The target was an SMI1/KNR4 family protein from Ottowia.

Target sequence: MTSPTLQSLIERLNQAPFILPNEQVIWAPRRATPEAIAQVENALGQPIAGALREFLLLRGGGGLKSLPLSGIDPLHPLARNRGSILGDTLHWRAHGMPGRYIAIQRDAADQAPLCLDAQGGSEPPVIRWASGQAQPVASGFIDFYAASLEPVFRQAGI

Starting binder: DDDDEELLEDMKEQFRELFNAFLKRFADDFSDEERKLLEEAFDDFLEELEKAMDDRDDDDNPWAFAYYFSSKLQSFLRNFLPRIRR

Predicted structure:
């Protein structure tokens, strides 16, 4: 039994829309670059580390339409739109979120963003910021992503 | 320019990976003739993408292109699967 790699999760994920009639996969149009990530890190004052960094370099953002992740566009890394890491993070900072958190999925109801805890070391944990509190979700991005995808994989038989 | 060329190549690569994921899962369900039609249709899809990228306005949101063409490819490939008529 082997632990999933990010690449293996993405490869399996890409099969889901052909098996499950209500799923789609929509990746960001461009992959992030190290330079674009560095610009966002500088603007946030926080590192973007661990498997989230790898995800941005591989795909830039997006994913399942039912589980889209915020991304970085290398041509406009400091864009403030919904779906950009900078835009989503600054939105929540304006609503009281501590600066150590980096939003990776802006909640659809604007209530409880999913975030990376940038001060949690080289493989930062994933938390949900809700009601003024950081609620633990996973010890790292790969564990978070694999757990989030598992129901879809099970439903699709992959 | 170089930005448009890189965008097109990144999108083509992503769509090739989706197409390859489809084939990896379902290739045994298709005859050689059906497989050839799929490859030709995918080539046509990529040509349509290239023309759309050439025609796009600089103001166009590239996520709109990603959404539209991702949805189009996935719908097309799903419709090629063996389906039972009701």
């Amino acid at each position: 039994m082997t632990s999933p790699t990010l690449q293996s999760l993405i490869e399996r994920l890409n099969q889901a829309p052909f098996i499950l009639p209500n799923e789609q996969v929509i990746w960001a149009p461009r992959r992030a670059t190290p330079e674009a990530i560095a610009q966002v890190e500088n603007a946030l004052g926080q590192p973007i580390a661990g498997a989230l960094r790898e995800f941005l370099l591989l795909r830039g953002g997006g994913g399942l339409k039912s589980l889209p992740l915020s991304g970085i566009d290398p041509l406009h890394p400091l864009a403030r739109n919904r779906g950009s890491i900078l835009g989503d993070t600054l939105h929540w900072r304006a609503h009281g979120m501590p600066g150590r958190y980096i939003a990776i999925q802006r909640d659809a109801a604007d209530q409880a963003p999913l975030c990376l805890d940038a001060q949690g070391g080289s493989e930062p944990p994933v938390i949900r910021w809700a009601s003024g509190q950081a609620q633990p979700v996973a010890s790292g991005f790969i564990d978070f992503y694999a757990a989030s995808l598992e129901p879809v994989f099970r439903q699709a038989g992959i | 320019d170089d930005d448009d060329e890189e965008l097109l190549e990144d999108m083509k690569e992503q769509f090739r990976e989706l197409f390859n994921a489809f084939l990896k899962r379902f290739a045994d369900d298709f005859s050689d003739e059906e497989r050839k039609l799929l490859e030709e249709a995918f080539d046509d899809f990529l040509e349509e993408l290239e023309k759309a990228m050439d025609d796009r306005d600089d103001d166009d949101n590239p996520w709109a292109f990603a959404y539209y063409f991702s949805s189009k490819l996935q719908s097309f490939l799903r419709n090629f699967l063996p389906r039972i008529r009701r």

All structures and binding effects described here were computed by a model rather than measured.

Once F22Y and L81M were introduced, the binder was predicted to be neither tighter nor weaker. Tyrosine rested against target F18 as phenylalanine had, and position 81 lost only a glancing contact with that ring. The starting design remained the parent sequence.

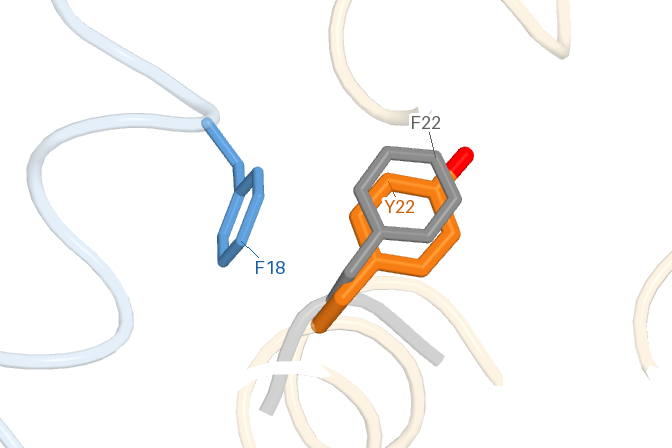
F22Y beside target F18, with the old side chain gray, the new one orange and target residues blue. These views use one predicted model apiece and draw its polar contacts as dashes; the text goes by what most predictions agree on, which may be fewer bonds.

From what the model said, Q14R, Q74N and L77V together likely diminished binding severely. The original glutamines had hydrogen-bonded to the target backbone at A28 and V25, while L77 lay against target F18. This candidate could not be placed reliably, so its contacts offered no explanation.

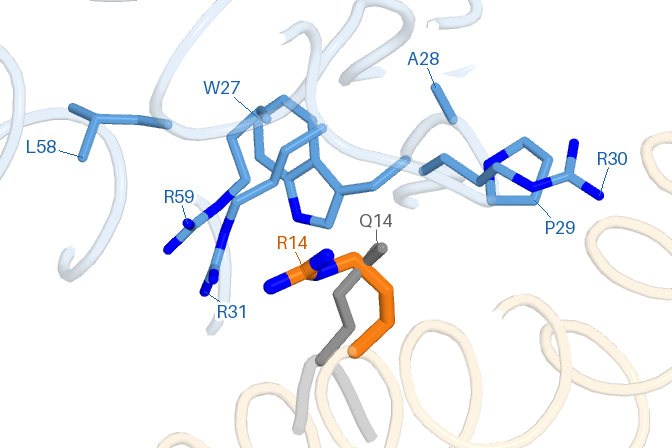
Q14R with target residues W27 to R31, L58 and R59.

Here's what R78N and L81F did: they lowered predicted affinity. R78 had reached the backbone of both target P17 and E23, but asparagine, perhaps too short, bonded only to P17. F81 found no lasting partner, and binder W63 lost contact with target I26.

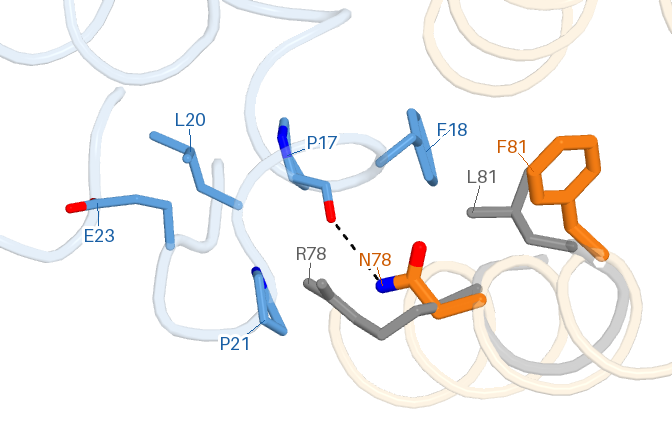
R78N and L81F near target P17, F18 and E23.

When Q14N and E17D were introduced, the predicted verdict for binding was improvement. Each side chain became one carbon shorter. Binder N14 kept the backbone hydrogen bond to target A28 and added packing against target W27 and a hydrogen bond to target R31. D17 preserved the salt bridge to target R59, while binder D10 gained packing and a backbone bond with R31. The shorter pair may have let the first helix sit more snugly. This candidate became the parent sequence.

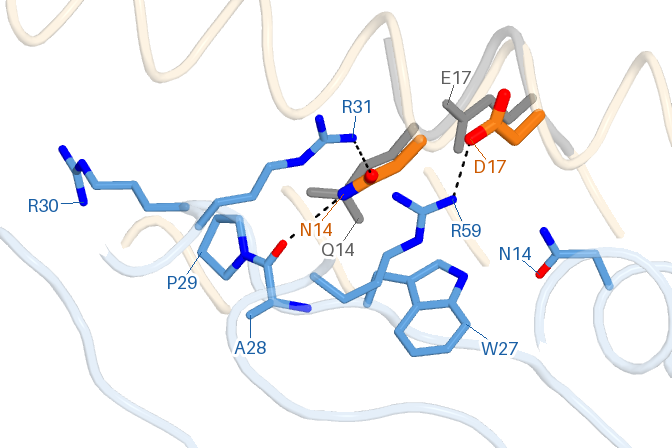
Q14N and E17D among target W27, A28, R31 and R59.

With F22V and R78K in place, the modelled binder became much weaker. Valine still touched target F18, but binder F26 no longer did. Lysine kept the bond to target P17 and touched F18, yet lost target E23. Thinner aromatic cover around F18 may have mattered, though neither mutation was tested alone.

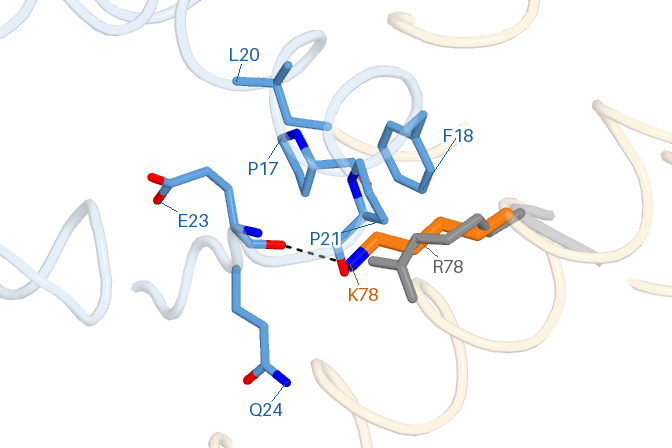
R78K beside target P17, F18 and E23.

According to the model, E13R and A66V likely had little effect on binding. Position 13 swapped its salt bridge with target R31 for a pairing of like charges, while valine stayed against target P29. Binder N14 also lost its bond to target A28. The contacts did not explain why these losses were tolerated.

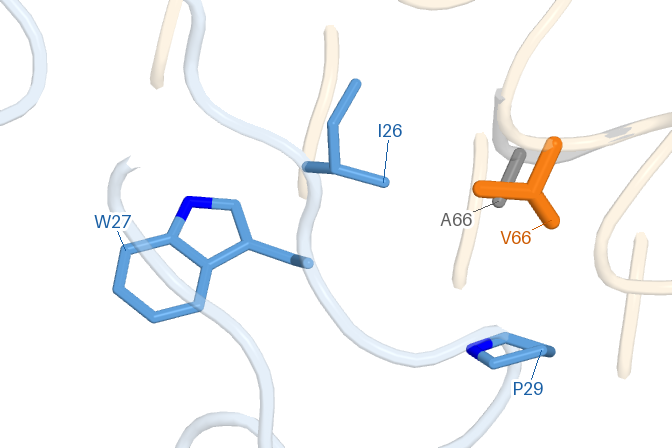
A66V next to target I26, W27 and P29.

What L7V and S70D did was lower predicted affinity sharply. Leucine had spanned target P29 and R30, whereas valine reached only R30. Position 70, previously on the fringe, now bonded to target Q24 and pressed against target I26. Putting a charge beside that hydrophobic side chain may have cost more than the bond returned.

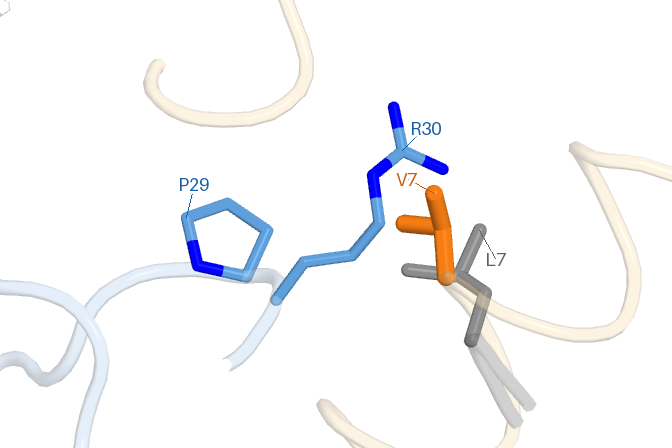
L7V beside target P29 and R30.

For A21G and R78K, the computed verdict was impaired binding. Alanine's methyl had nestled against target N14 and Q15, which glycine merely grazed, and glycine also tends to loosen helices. Lysine kept the backbone bond to target P17 but traded target E23 for P21.

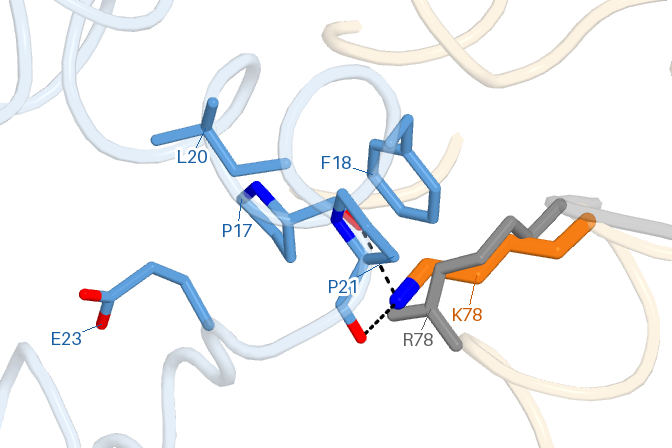
R78K with target P17, P21 and E23.

Once L18T and A21L went in, the predicted binding became far weaker. L18 had sat against target N14, F18 and V25, with little A21 close by. No trustworthy bound arrangement emerged, so lost hydrophobic packing at 18 and crowding at 21 were only guesses.

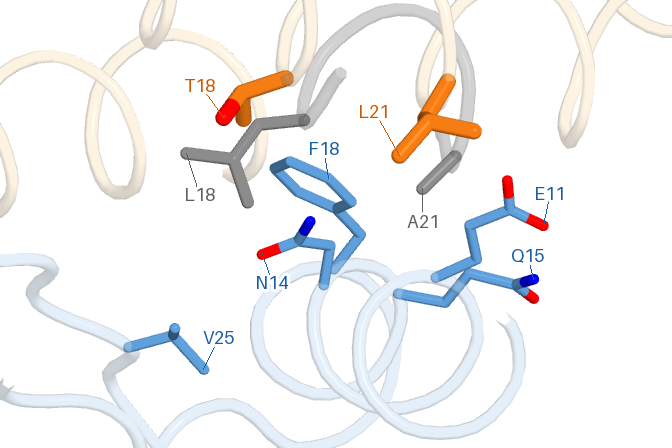
A21L and L18T near target N14, Q15, F18 and V25.

The model suggested that D3N, E13F and L18Y diminished binding. N3 still touched target L75, and F13 lay against target R31 without the salt bridge. Y18 left target F18, gaining contact with target W27 and a backbone bond to target V25. Its bulk may have unsettled its neighbours, since binder N14 lost its bond to R31 and binder Q74 slipped off F18.

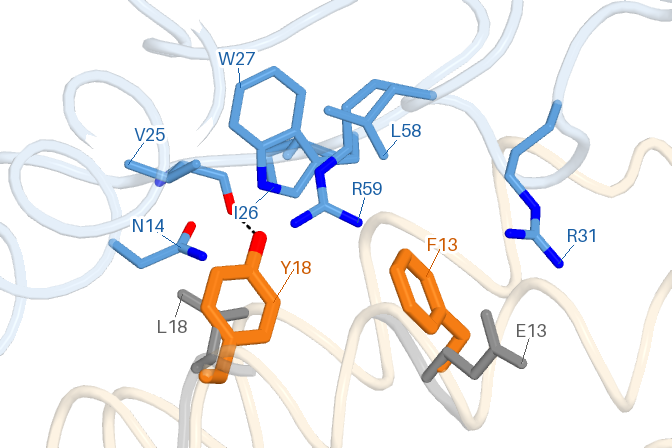
L18Y and E13F among target N14, V25, W27 and R31.

Here's what L7N, Y67E and S71Q did: they left predicted affinity about the same. Position 7 held on to target R30 while exchanging target P29 for L75. E67 stayed against target I26 and formed a salt bridge with target K65, and Q71 added packing to the existing hydrogen bond with target Q24. Gains and losses may have cancelled.

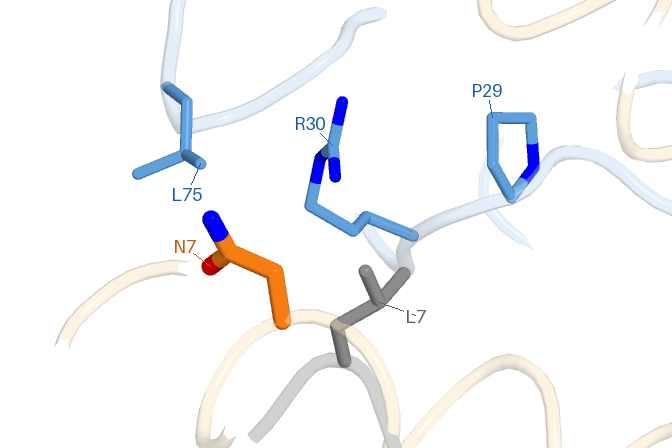
L7N near target P29, R30 and L75.

When L18N, Y67V and Q74Y were introduced, the model's verdict for binding was impairment. Asparagine replaced leucine's broad packing with a hydrogen bond to target N14, probably a poor trade on a partly hydrophobic patch. V67 still met target I26. Y74 kept the backbone bond to target V25 and packed more widely, but binder R78 lost its bond to target E23.

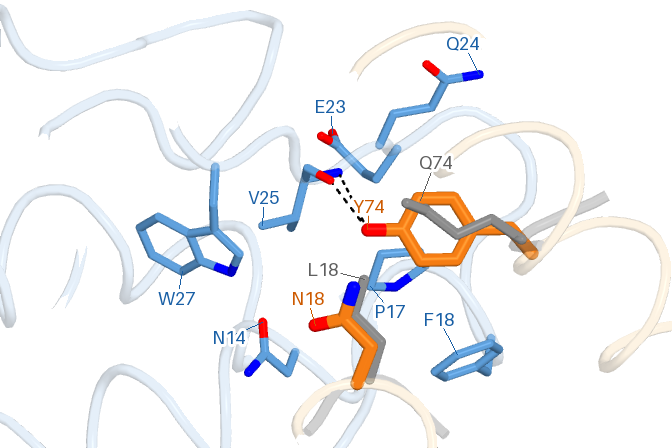
Q74Y and L18N with target N14, P17, F18 and V25.

With R25V, Y67E and R78K added, the computed binding became neither tighter nor weaker. Valine covered target Q15 and I19 as arginine had, and E67 stayed against target I26, this time without a salt bridge. Lysine bonded to the target backbone at P17, P21 and E23, suggesting that another long, positive side chain could serve this loop.

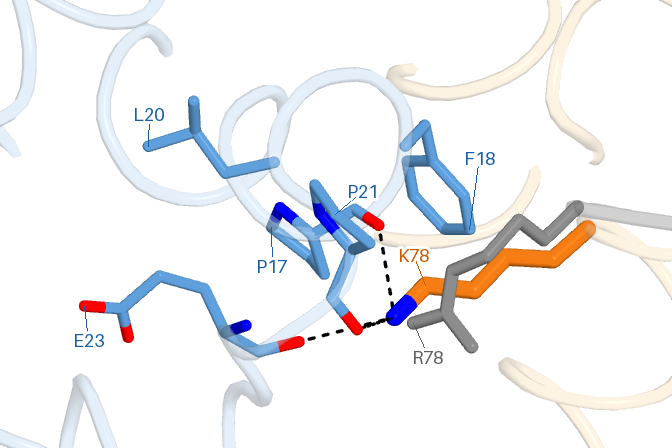
R78K alongside target P17, L20, P21 and E23.

Going by the model, D17R and Q74E likely diminished binding greatly. Reversing the charge at 17 removed the salt bridge to target R59 and put arginine near target R31, while binder D10 and N14 both lost packing. E74 retained glutamine's contacts but brought a negative charge against target P17 and F18. Either mismatch could have contributed.

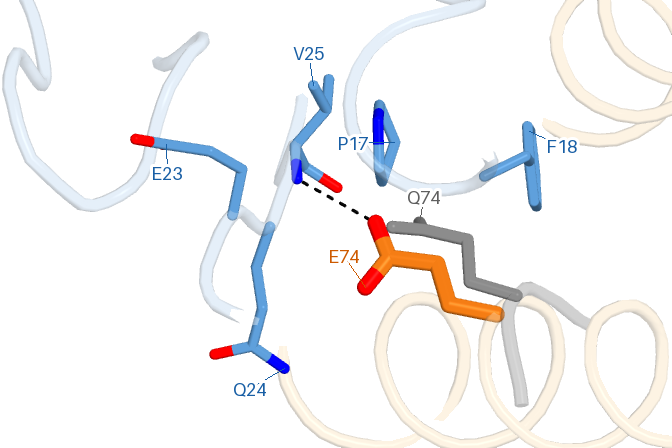
Q74E among target P17, F18, Q24 and V25.

What E13I and R78K did was keep expected affinity roughly unchanged. Isoleucine leaned on target R31 without the salt bridge, again suggesting that this charge pair was dispensable. Lysine touched target F18 and bonded to the target backbone at P17 and P21, rather than P17 and E23.

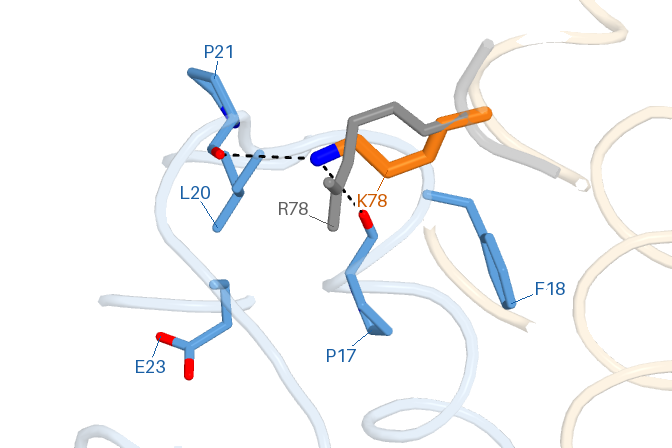
R78K near target P17, F18 and P21.

For R25V, E47G and M53I, the predicted verdict was improved binding. Valine preserved the packing against target Q15 and I19, while positions 47 and 53, in the second helix, had no stable target contact before or after. The contacts did not account for the gain, and R25V had already appeared in a neutral candidate. All three mutations entered the parent sequence.

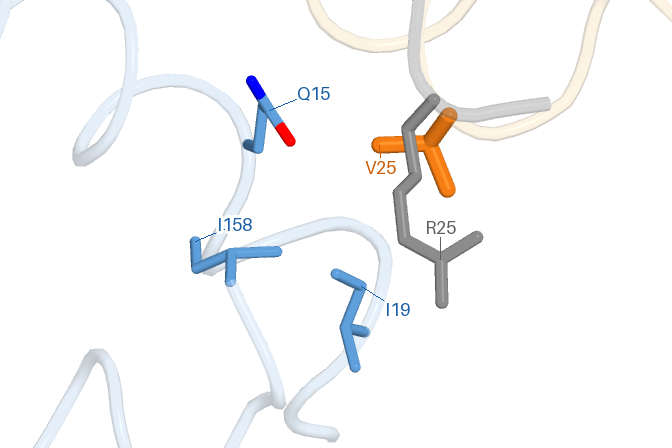
R25V beside target Q15, I19 and I158.

Once N14D, L77I and R78N were introduced, the binder was predicted to be weaker. D14 formed salt bridges with target R31 and R59 but gave up the backbone bond to target A28. I77 still touched target F18, although binder F26 and Q74 lost it. N78 held neither of arginine's backbone bonds, again hinting that it was too short. The parent sequence stayed as it was.

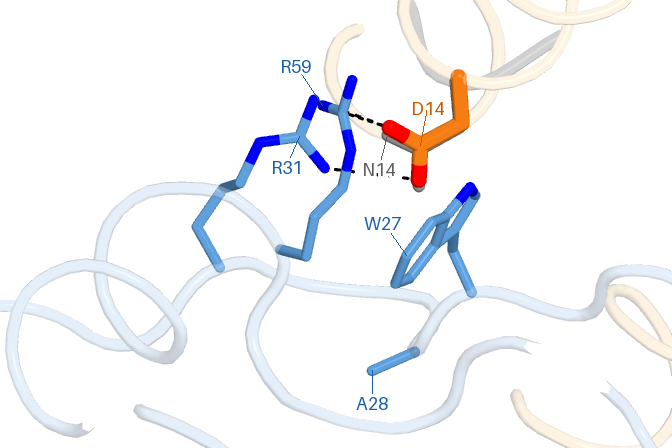
N14D with target W27, A28, R31 and R59.

The best design carried Q14N, E17D, R25V, E47G and M53I, and was predicted to bind far better than the start.

Final binder: DDDDEELLEDMKENFRDLFNAFLKVFADDFSDEERKLLEEAFDDFLGELEKAIDDRDDDDNPWAFAYYFSSKLQSFLRNFLPRIRR

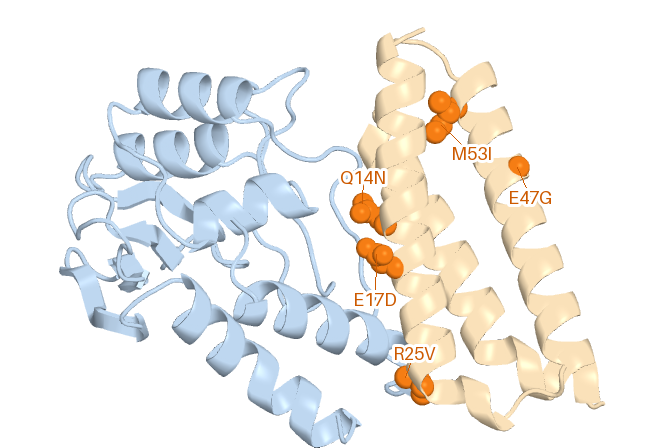
The final complex, with the target pale blue, the binder pale orange and side chains that differ from the start as orange spheres.

Against this target, the predictions favored a first helix that met target R31 and R59 with short polar side chains: aspartates at 10 and 17, and asparagine at 14 to bond with the target backbone. Around target F18, they favored hydrophobic cover from binder L18, F26, L77 and an aromatic ring at 22, with a small alanine nearby at 21. In the third helix, the best design laid W63 along target I26 to P29, and reached the target backbone with neutral Q74 and a long, positive side chain at 78.

Binder positions 13, 25, 66, 67 and 71 accepted some variety. Because mutations always came in groups, the warnings were tentative, but the predictions argued against positive charge at 14 or 17, negative charge at 70 or 74, polar replacements at 18, glycine or bulk at 21, and short side chains at 22 or 78.